# Side-chain swaps in a minibinder against Bm9170

A phenylalanine stands out on the helical surface of Bm9170, a protein from the nematode family Onchocercidae, where its ring meets both helices of an 80-residue minibinder. The structures and binding effects described here came from a structure prediction model and are plausible guesses at best, not measurements.

Target sequence: MFDEDSASEQDENKPRTLFEERKRLMQERINSVKQSMLNLRIRLRETTTEVHRIFDRVTYLQNIADQDAENLIIELEESRRIRQKKILENRILLERSKCILDESLSLLAKFEEFVINGRERQQSPSLSSALTNDNKN

Starting binder: GLSAEERRREIDRLLRELLRIVERFRRNPARDLDAIMGQIEELGVGPDDVRDDLAAVARDFADVVRAQRRAFRALRRASR

Folding the sequences together gives this model.
């Protein structure tokens, strides 16, 4: 419990001053920013969950393929050519995905720099080294 | 079980879904992050007031990127 009320009530006998109103407004601003961050975290966690479902489904499909054995020596020459075309198309899509992921990493680096710069204004060395480790891992 | 063709169609569907998620993630979080940084500056909110919240956002952001990379690699292998 921080006792900021002692500072706001020191020499004025009017607790309902402009100072008290400014303090209330500042707290509302802080809460608004915290709510915006919470909303962003919810969306980030939803995205992680969606992506985890994709990964789990791919893993399941790969396990099924492994269990089906290779009794499916799908060797017709035409089948091989069709597969090669599909692989090429998928490589194009995967390359586009890689470019977007690289842009996402650049965005993450900008955001982490914003966090570090905010800490430098407050001079908290132990916290800044903790955040640096999160970024590298 | 699924036939080999059904499995390939599902892999293609999942690849397209991941692309859509990654594109949405690039557009939406960038806008939200810019808005939050602007709020902090405009409203005069000090870094100490939101330090832990910022660190938590950074961790959740990193988790999304790691999950996207992991799913991308799995889809790449499955698409061979």
């Amino acid at each position: 419990m921080f006792d900021e009320d002692s500072a706001s009530e020191q020499d004025e006998n009017k607790p309902r001053t402009l100072f008290e109103e400014r303090k209330r407004l500042m707290q509302e601003r802080i809460n608004s920013v915290k709510q915006s961050m919470l909303n962003l975290r919810i969306r980030l966690r939803e995205t992680t969950t969606e992506v985890h479902r994709i990964f789990d489904r791919v893993t399941y499909l790969q396990n099924i393929a492994d269990q089906d054995a290779e009794n499916l020596i799908i060797e017709l020459e035409e089948s091989r050519r069709i597969r090669q075309k599909k692989i090429l198309e998928n490589r194009i899509l995967l390359e586009r995905s890689k470019c977007i992921l690289d842009e996402s990493l650049s965005l993450l680096a900008k955001f982490e720099e914003f966090v570090i710069n905010g800490r430098e204004r407050q001079q908290s060395p132990s916290l800044s080294s903790a955040l640096t480790n999160d970024n590298k891992n | 079980g699924l036939s080999a063709e059904e499995r390939r169609r599902e892999i293609d569907r999942l690849l397209r879904e991941l692309l859509r998620i990654v594109e949405r993630f690039r557009r939406n979080p960038a806008r939200d992050l810019d808005a939050i940084m602007g709020q902090i500056e405009e409203l005069g909110v000090g870094p100490d007031d939101v330090r832990d919240d910022l660190a938590a956002v950074a961790r959740d952001f990193a988790d999304v990127v790691r999950a996207q990379r992991r799913a991308f690699r799995a889809l790449r292998r499955a698409s061979r």

That ring belongs to the target's Phe111. Every swap was made in the binder, and each mutant was built on the running best and compared with it.

## Polar edges and the patch around target Phe55

Gln39→Lys, in helix 1, was predicted to be neutral. Glutamine had hydrogen-bonded to the target's Ser36. Lysine kept that bond and also reached the target's Ser32 and Val33, so either long polar side chain seemed to serve.

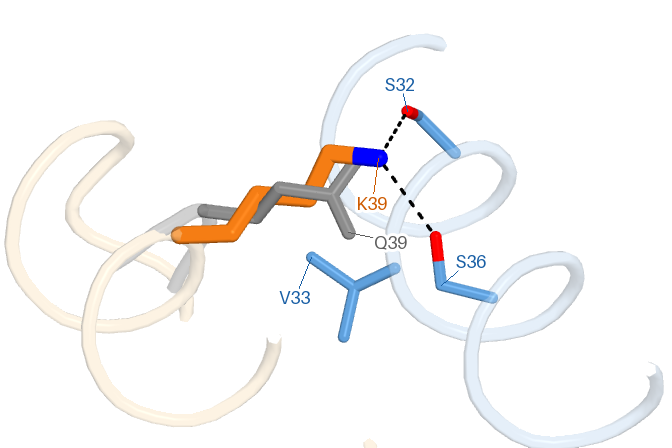
Gln39→Lys beside target Ser32, Val33 and Ser36, with the old side chain in gray, the new one in orange and the target's residues in blue. Each close-up shows one of several predicted models, with close polar atoms joined by dashes; the text follows the consensus of the predictions, so the two can differ.

Glu41→Tyr, near the end of that helix, was disfavored by the calculation. Glutamate had only grazed the target's Phe114, and tyrosine merely brushed its Arg121. The ring found no real packing partner, though such faint contacts do not explain the loss.

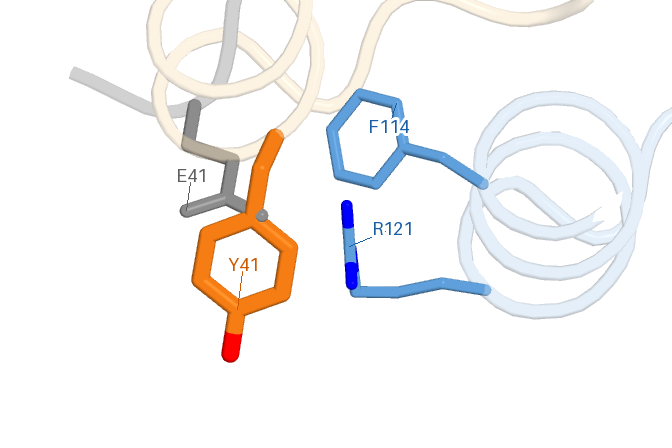
Glu41→Tyr with target Phe114 and Arg121.

Glu10→Asp/Ala74→Leu, a swap in each helix, was computed to make little difference. The shorter acid lost a salt bridge to the target's Arg57, while leucine lay against target Phe55 and Val58 as alanine had. The two effects may have been small, or may have cancelled.

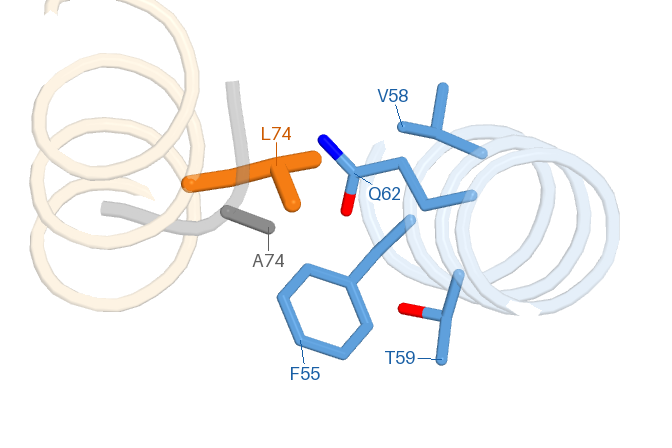
Ala74→Leu with target Phe55, Val58, Thr59 and Gln62.

Ala71→Ser, in helix 2, was expected to reduce affinity. Alanine had sat lightly against the target's Val51, Ile54 and Phe55, and serine formed a hydrogen bond to the backbone of that valine. A hydroxyl must shed water to enter such nonpolar surroundings, and the new bond probably did not repay the cost.

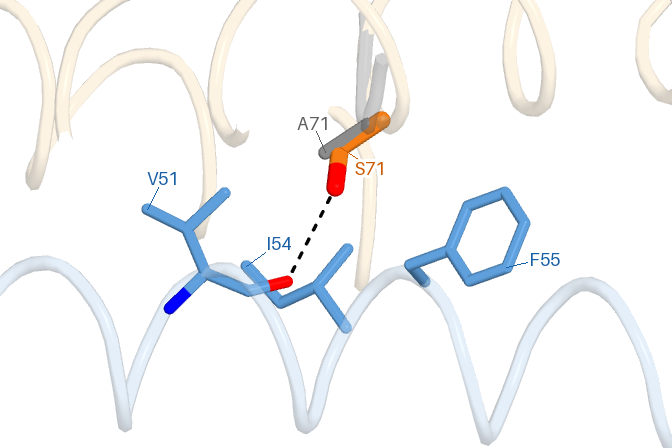
Ala71→Ser with target Val51, Ile54 and Phe55.

Asp48→Ala, near the start of helix 2, was predicted to be neutral. Contact with the target's Gln122 faded, suggesting that this peripheral acid contributed little.

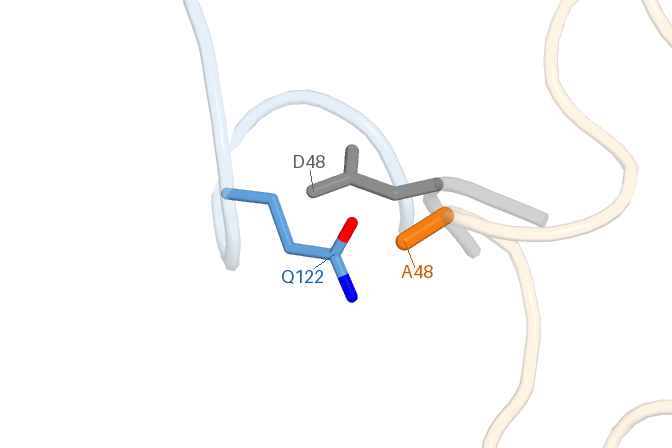
Asp48→Ala with target Gln122.

## The hydrophobic surface around target Leu44 and Phe111

Phe61→Met, midway along helix 2, was computed to be unfavorable. The ring had rested against the target's Leu44, Leu107 and Leu108, whereas methionine held only Leu44. A flexible chain, although hydrophobic, apparently could not span the target's helices as the broad ring did.

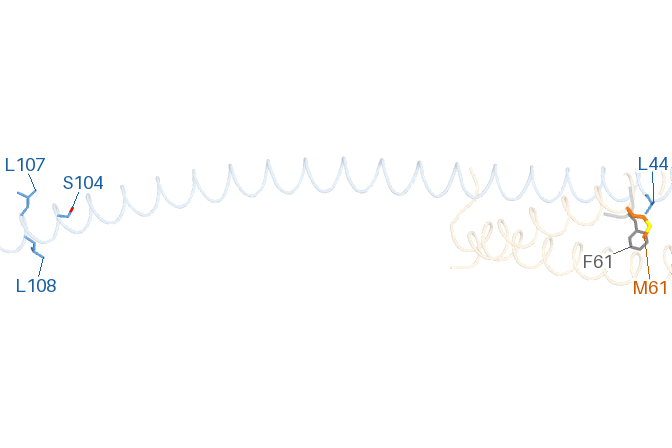
Phe61→Met with target Leu44, Ser104, Leu107 and Leu108.

Gln39→Leu/Val57→Met was predicted to be strongly deleterious. The binder could no longer be placed reliably, so its new contacts were unknown. Leucine cannot make glutamine's hydrogen bond to target Ser36, and methionine may have crowded the space valine filled among target Met37, Arg41 and Phe111. Neither swap could be blamed alone.

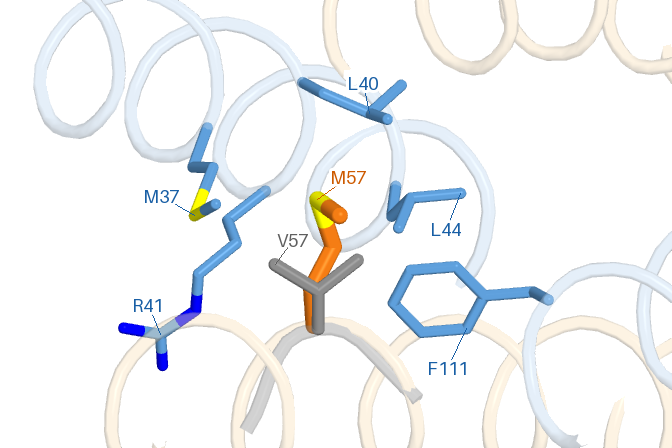
Val57→Met with target Met37, Leu40, Arg41, Leu44 and Phe111.

Ala58→Leu, in helix 2, was neither favored nor disfavored by the calculation. Alanine had nestled against the target's Phe111, while leucine only skimmed its Leu108 and Leu131. The extra bulk brought no firm packing.

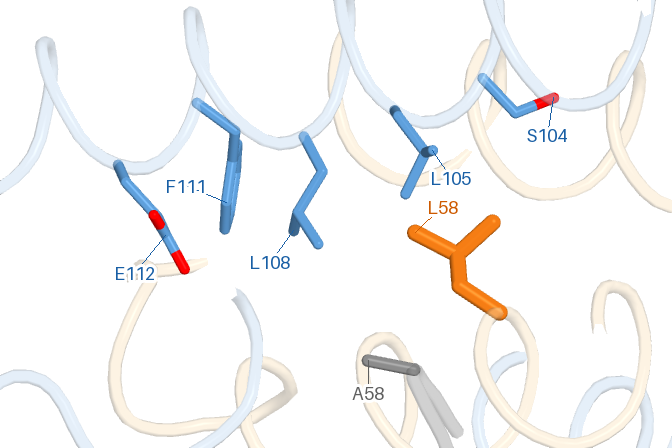
Ala58→Leu with target residues including Leu108, Phe111 and Glu112.

Leu54→Ala, a helical turn earlier, was expected to enhance affinity, and this mutant replaced the starting design as the running best. Alanine kept contact with the target's Met37 and Phe111 and added its Val115. Elsewhere, binder Phe61 reached target Ser104 and binder Val65 reached target Leu101, although helix 1 gave up some contacts. The smaller side chain may have let helix 2 settle closer.

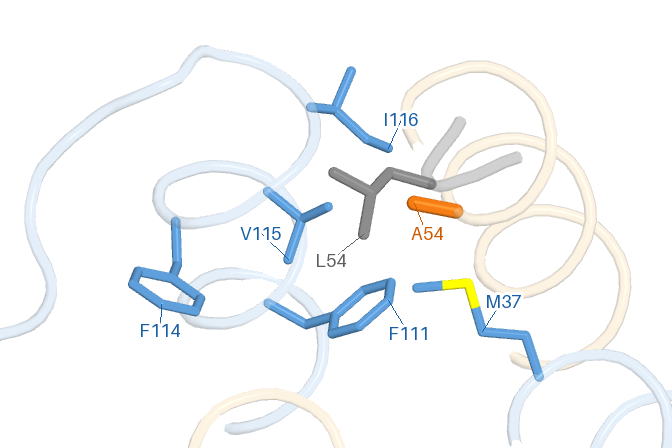
Leu54→Ala with target Met37, Phe111, Phe114, Val115 and Ile116.

The calculation favored Pro29→Ala, which was carried forward with Ala54. Proline had lightly touched the target's Leu40 and Leu44, and alanine was just as loosely placed against its Leu107, so direct contacts explained little. Proline lacks the backbone hydrogen used in helical hydrogen bonds, and replacing it may have made helix 1 more regular.

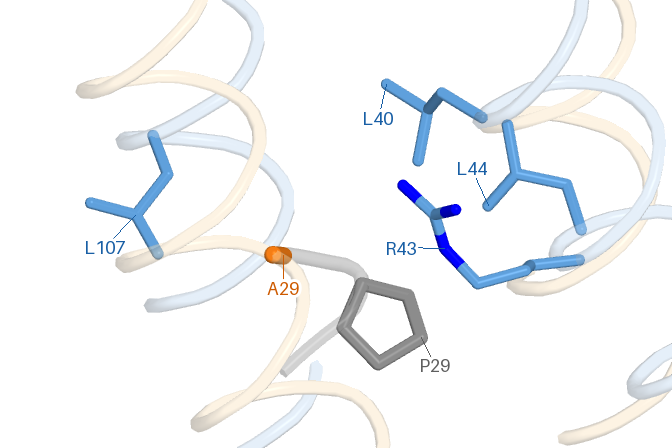
Pro29→Ala with target Leu40, Arg43, Leu44 and Leu107.

Asp12→Glu/Ala54→Ile was computed to be unfavorable. In helix 1, the longer acid lost aspartate's hydrogen bond to target Asn90 and its close contact with target Lys86. Isoleucine met the same target residues as alanine, but with more bulk. Crowding would fit the earlier preference for alanine over leucine, though either swap could have caused the decline.

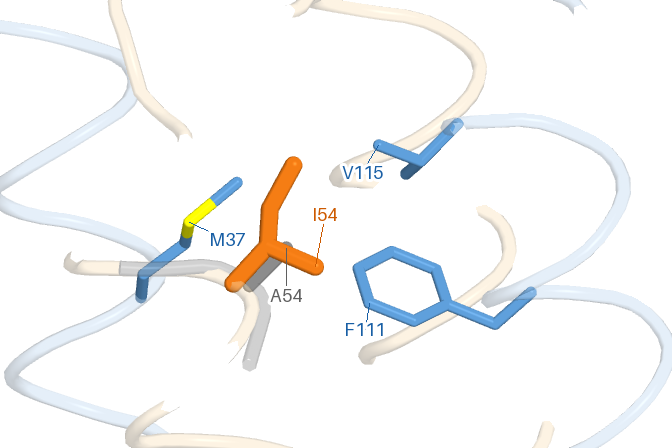
Ala54→Ile with target Met37, Phe111 and Val115.

Gln68→Leu, farther along helix 2, left the expected affinity about the same. Both side chains lay against the target's Val51 and Leu101, so the amide appeared dispensable and a fully nonpolar replacement offered no clear advantage.

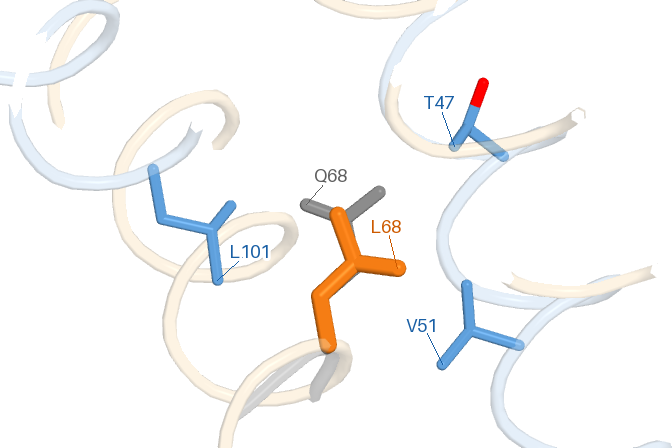
Gln68→Leu with target Thr47, Val51 and Leu101.

Phe61→Ser was predicted to be deleterious. In the running best, the ring touched the target's Leu44, Ser104 and Leu108, and serine retained only Leu108. Together with the methionine mutant, this suggested that the position needed the size and shape of an aromatic ring.

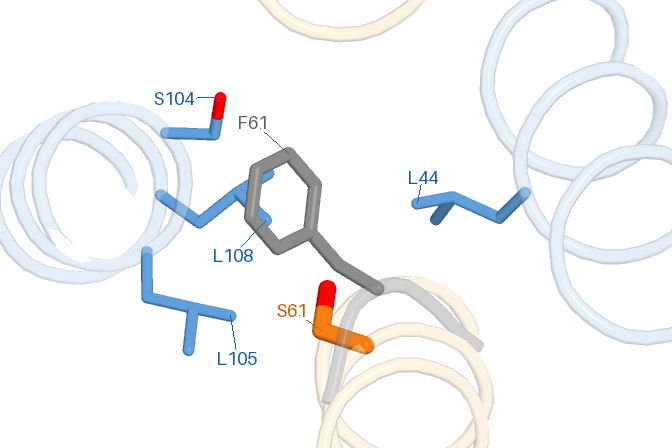
Phe61→Ser with target Leu44, Ser104, Leu105 and Leu108.

## Along the C-terminal half of binder helix 2

Ala71→Asp was heavily disfavored by the calculation. Aspartate hydrogen-bonded to the target's His52 and pressed against its Phe55, bringing a charge into the largely nonpolar spot alanine had occupied. On helix 1, binder Glu10 and Asp12 lost their bonds to target Arg57 and Asn90. As with serine, removing water from a polar group probably cost more than a hydrogen bond returned, and that cost is steeper for a charge.

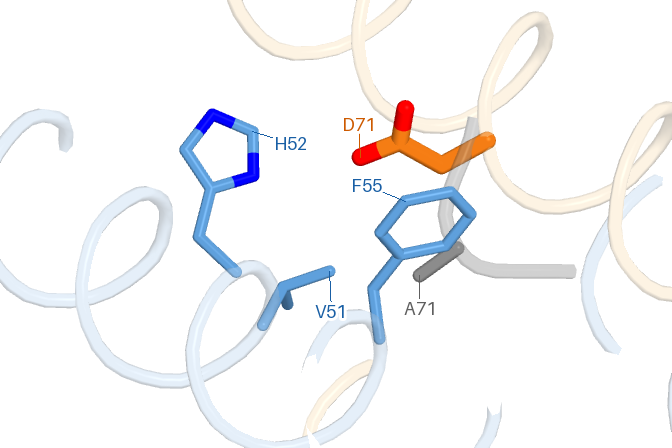
Ala71→Asp with target Val51, His52 and Phe55.

For Arg70→Lys, the predicted effect was neutral. Each side chain leaned on the target's Phe55, presumably through the hydrocarbon stem that both possess.

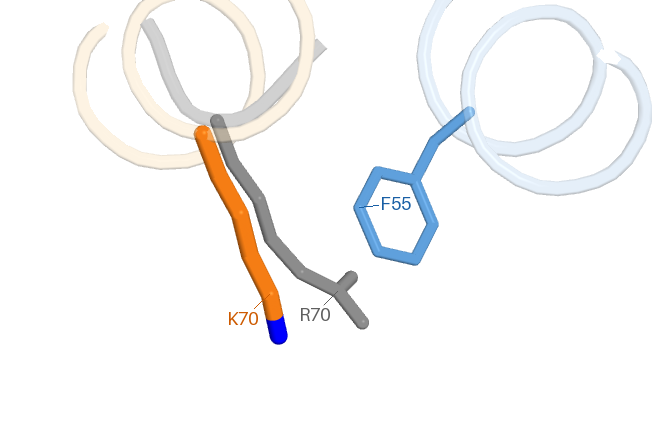
Arg70→Lys with target Phe55.

Ala67→Val was computed to change little. Valine kept alanine's contact with the target's Val51 and extended to its Thr48 and His52. There was evidently room for it, but touching more of the target did not raise the predicted affinity.

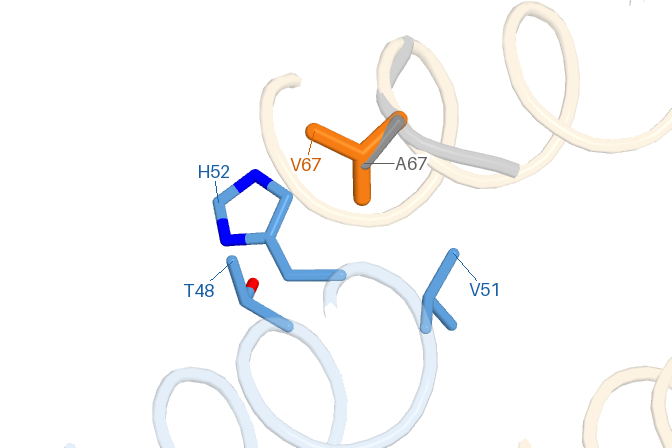
Ala67→Val with target Thr48, Val51 and His52.

Ala62→Arg/Arg76→Asp was predicted to be beneficial, and both swaps were kept. Alanine had made no lasting contact, whereas the new arginine lay along target Leu108 and formed a salt bridge with target Glu112. At binder position 76, the old arginine had sat near the like charge of target Lys98. Aspartate removed that pairing, formed a salt bridge with target Arg91 and stayed against target Leu94. Better charge matching was the likely reason, though neither swap was tested alone.

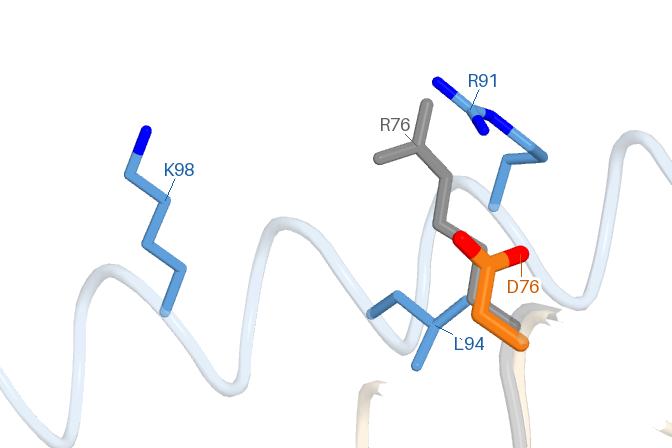
Arg76→Asp with target Arg91, Leu94 and Lys98.

## The interface as a whole

The overall best design carried Pro29→Ala/Leu54→Ala/Ala62→Arg/Arg76→Asp. The calculation strongly favored it over the start, and its interface was modelled with confidence.

Final binder: GLSAEERRREIDRLLRELLRIVERFRRNAARDLDAIMGQIEELGVGPDDVRDDAAAVARDFRDVVRAQRRAFRALDRASR

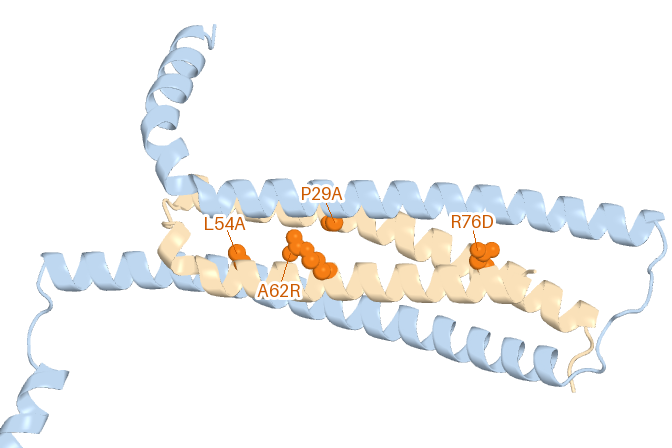
The final complex, with the target in pale blue, the binder in pale orange and the side chains that differ from the start as orange spheres.

The predictions favored a long hydrophobic face spread over both binder helices. Binder Leu33, Ile36, Met37 and Ala54 surrounded target Phe111, while binder Phe61 spanned target Leu44 and Leu108. Farther along, binder Leu14 and Leu18 covered target Ile54, and binder Leu15 and Phe72 covered target Leu94. Most of these positions were never varied, so their role was inferred from the structure. Among those tested, the calculation preferred an aromatic ring at 61, a small nonpolar residue at 54 and 71, and alanine over proline at 29. Positions 48, 58, 67, 68 and 70 tolerated the swaps tried.

Around that face, the predictions favored complementary polar groups: a base at binder position 62 and an acid at 76, taken together, facing target Glu112 and Arg91. Binder Asp12 and Gln39 retained hydrogen bonds to target Asn90 and Ser36. The calculation argued against serine or aspartate at 71, loss of the ring at 61 and tyrosine at 41. It also disfavored added bulk at 54 or 57 when combined with a change to the hydrogen-bonding residue at 12 or 39, respectively.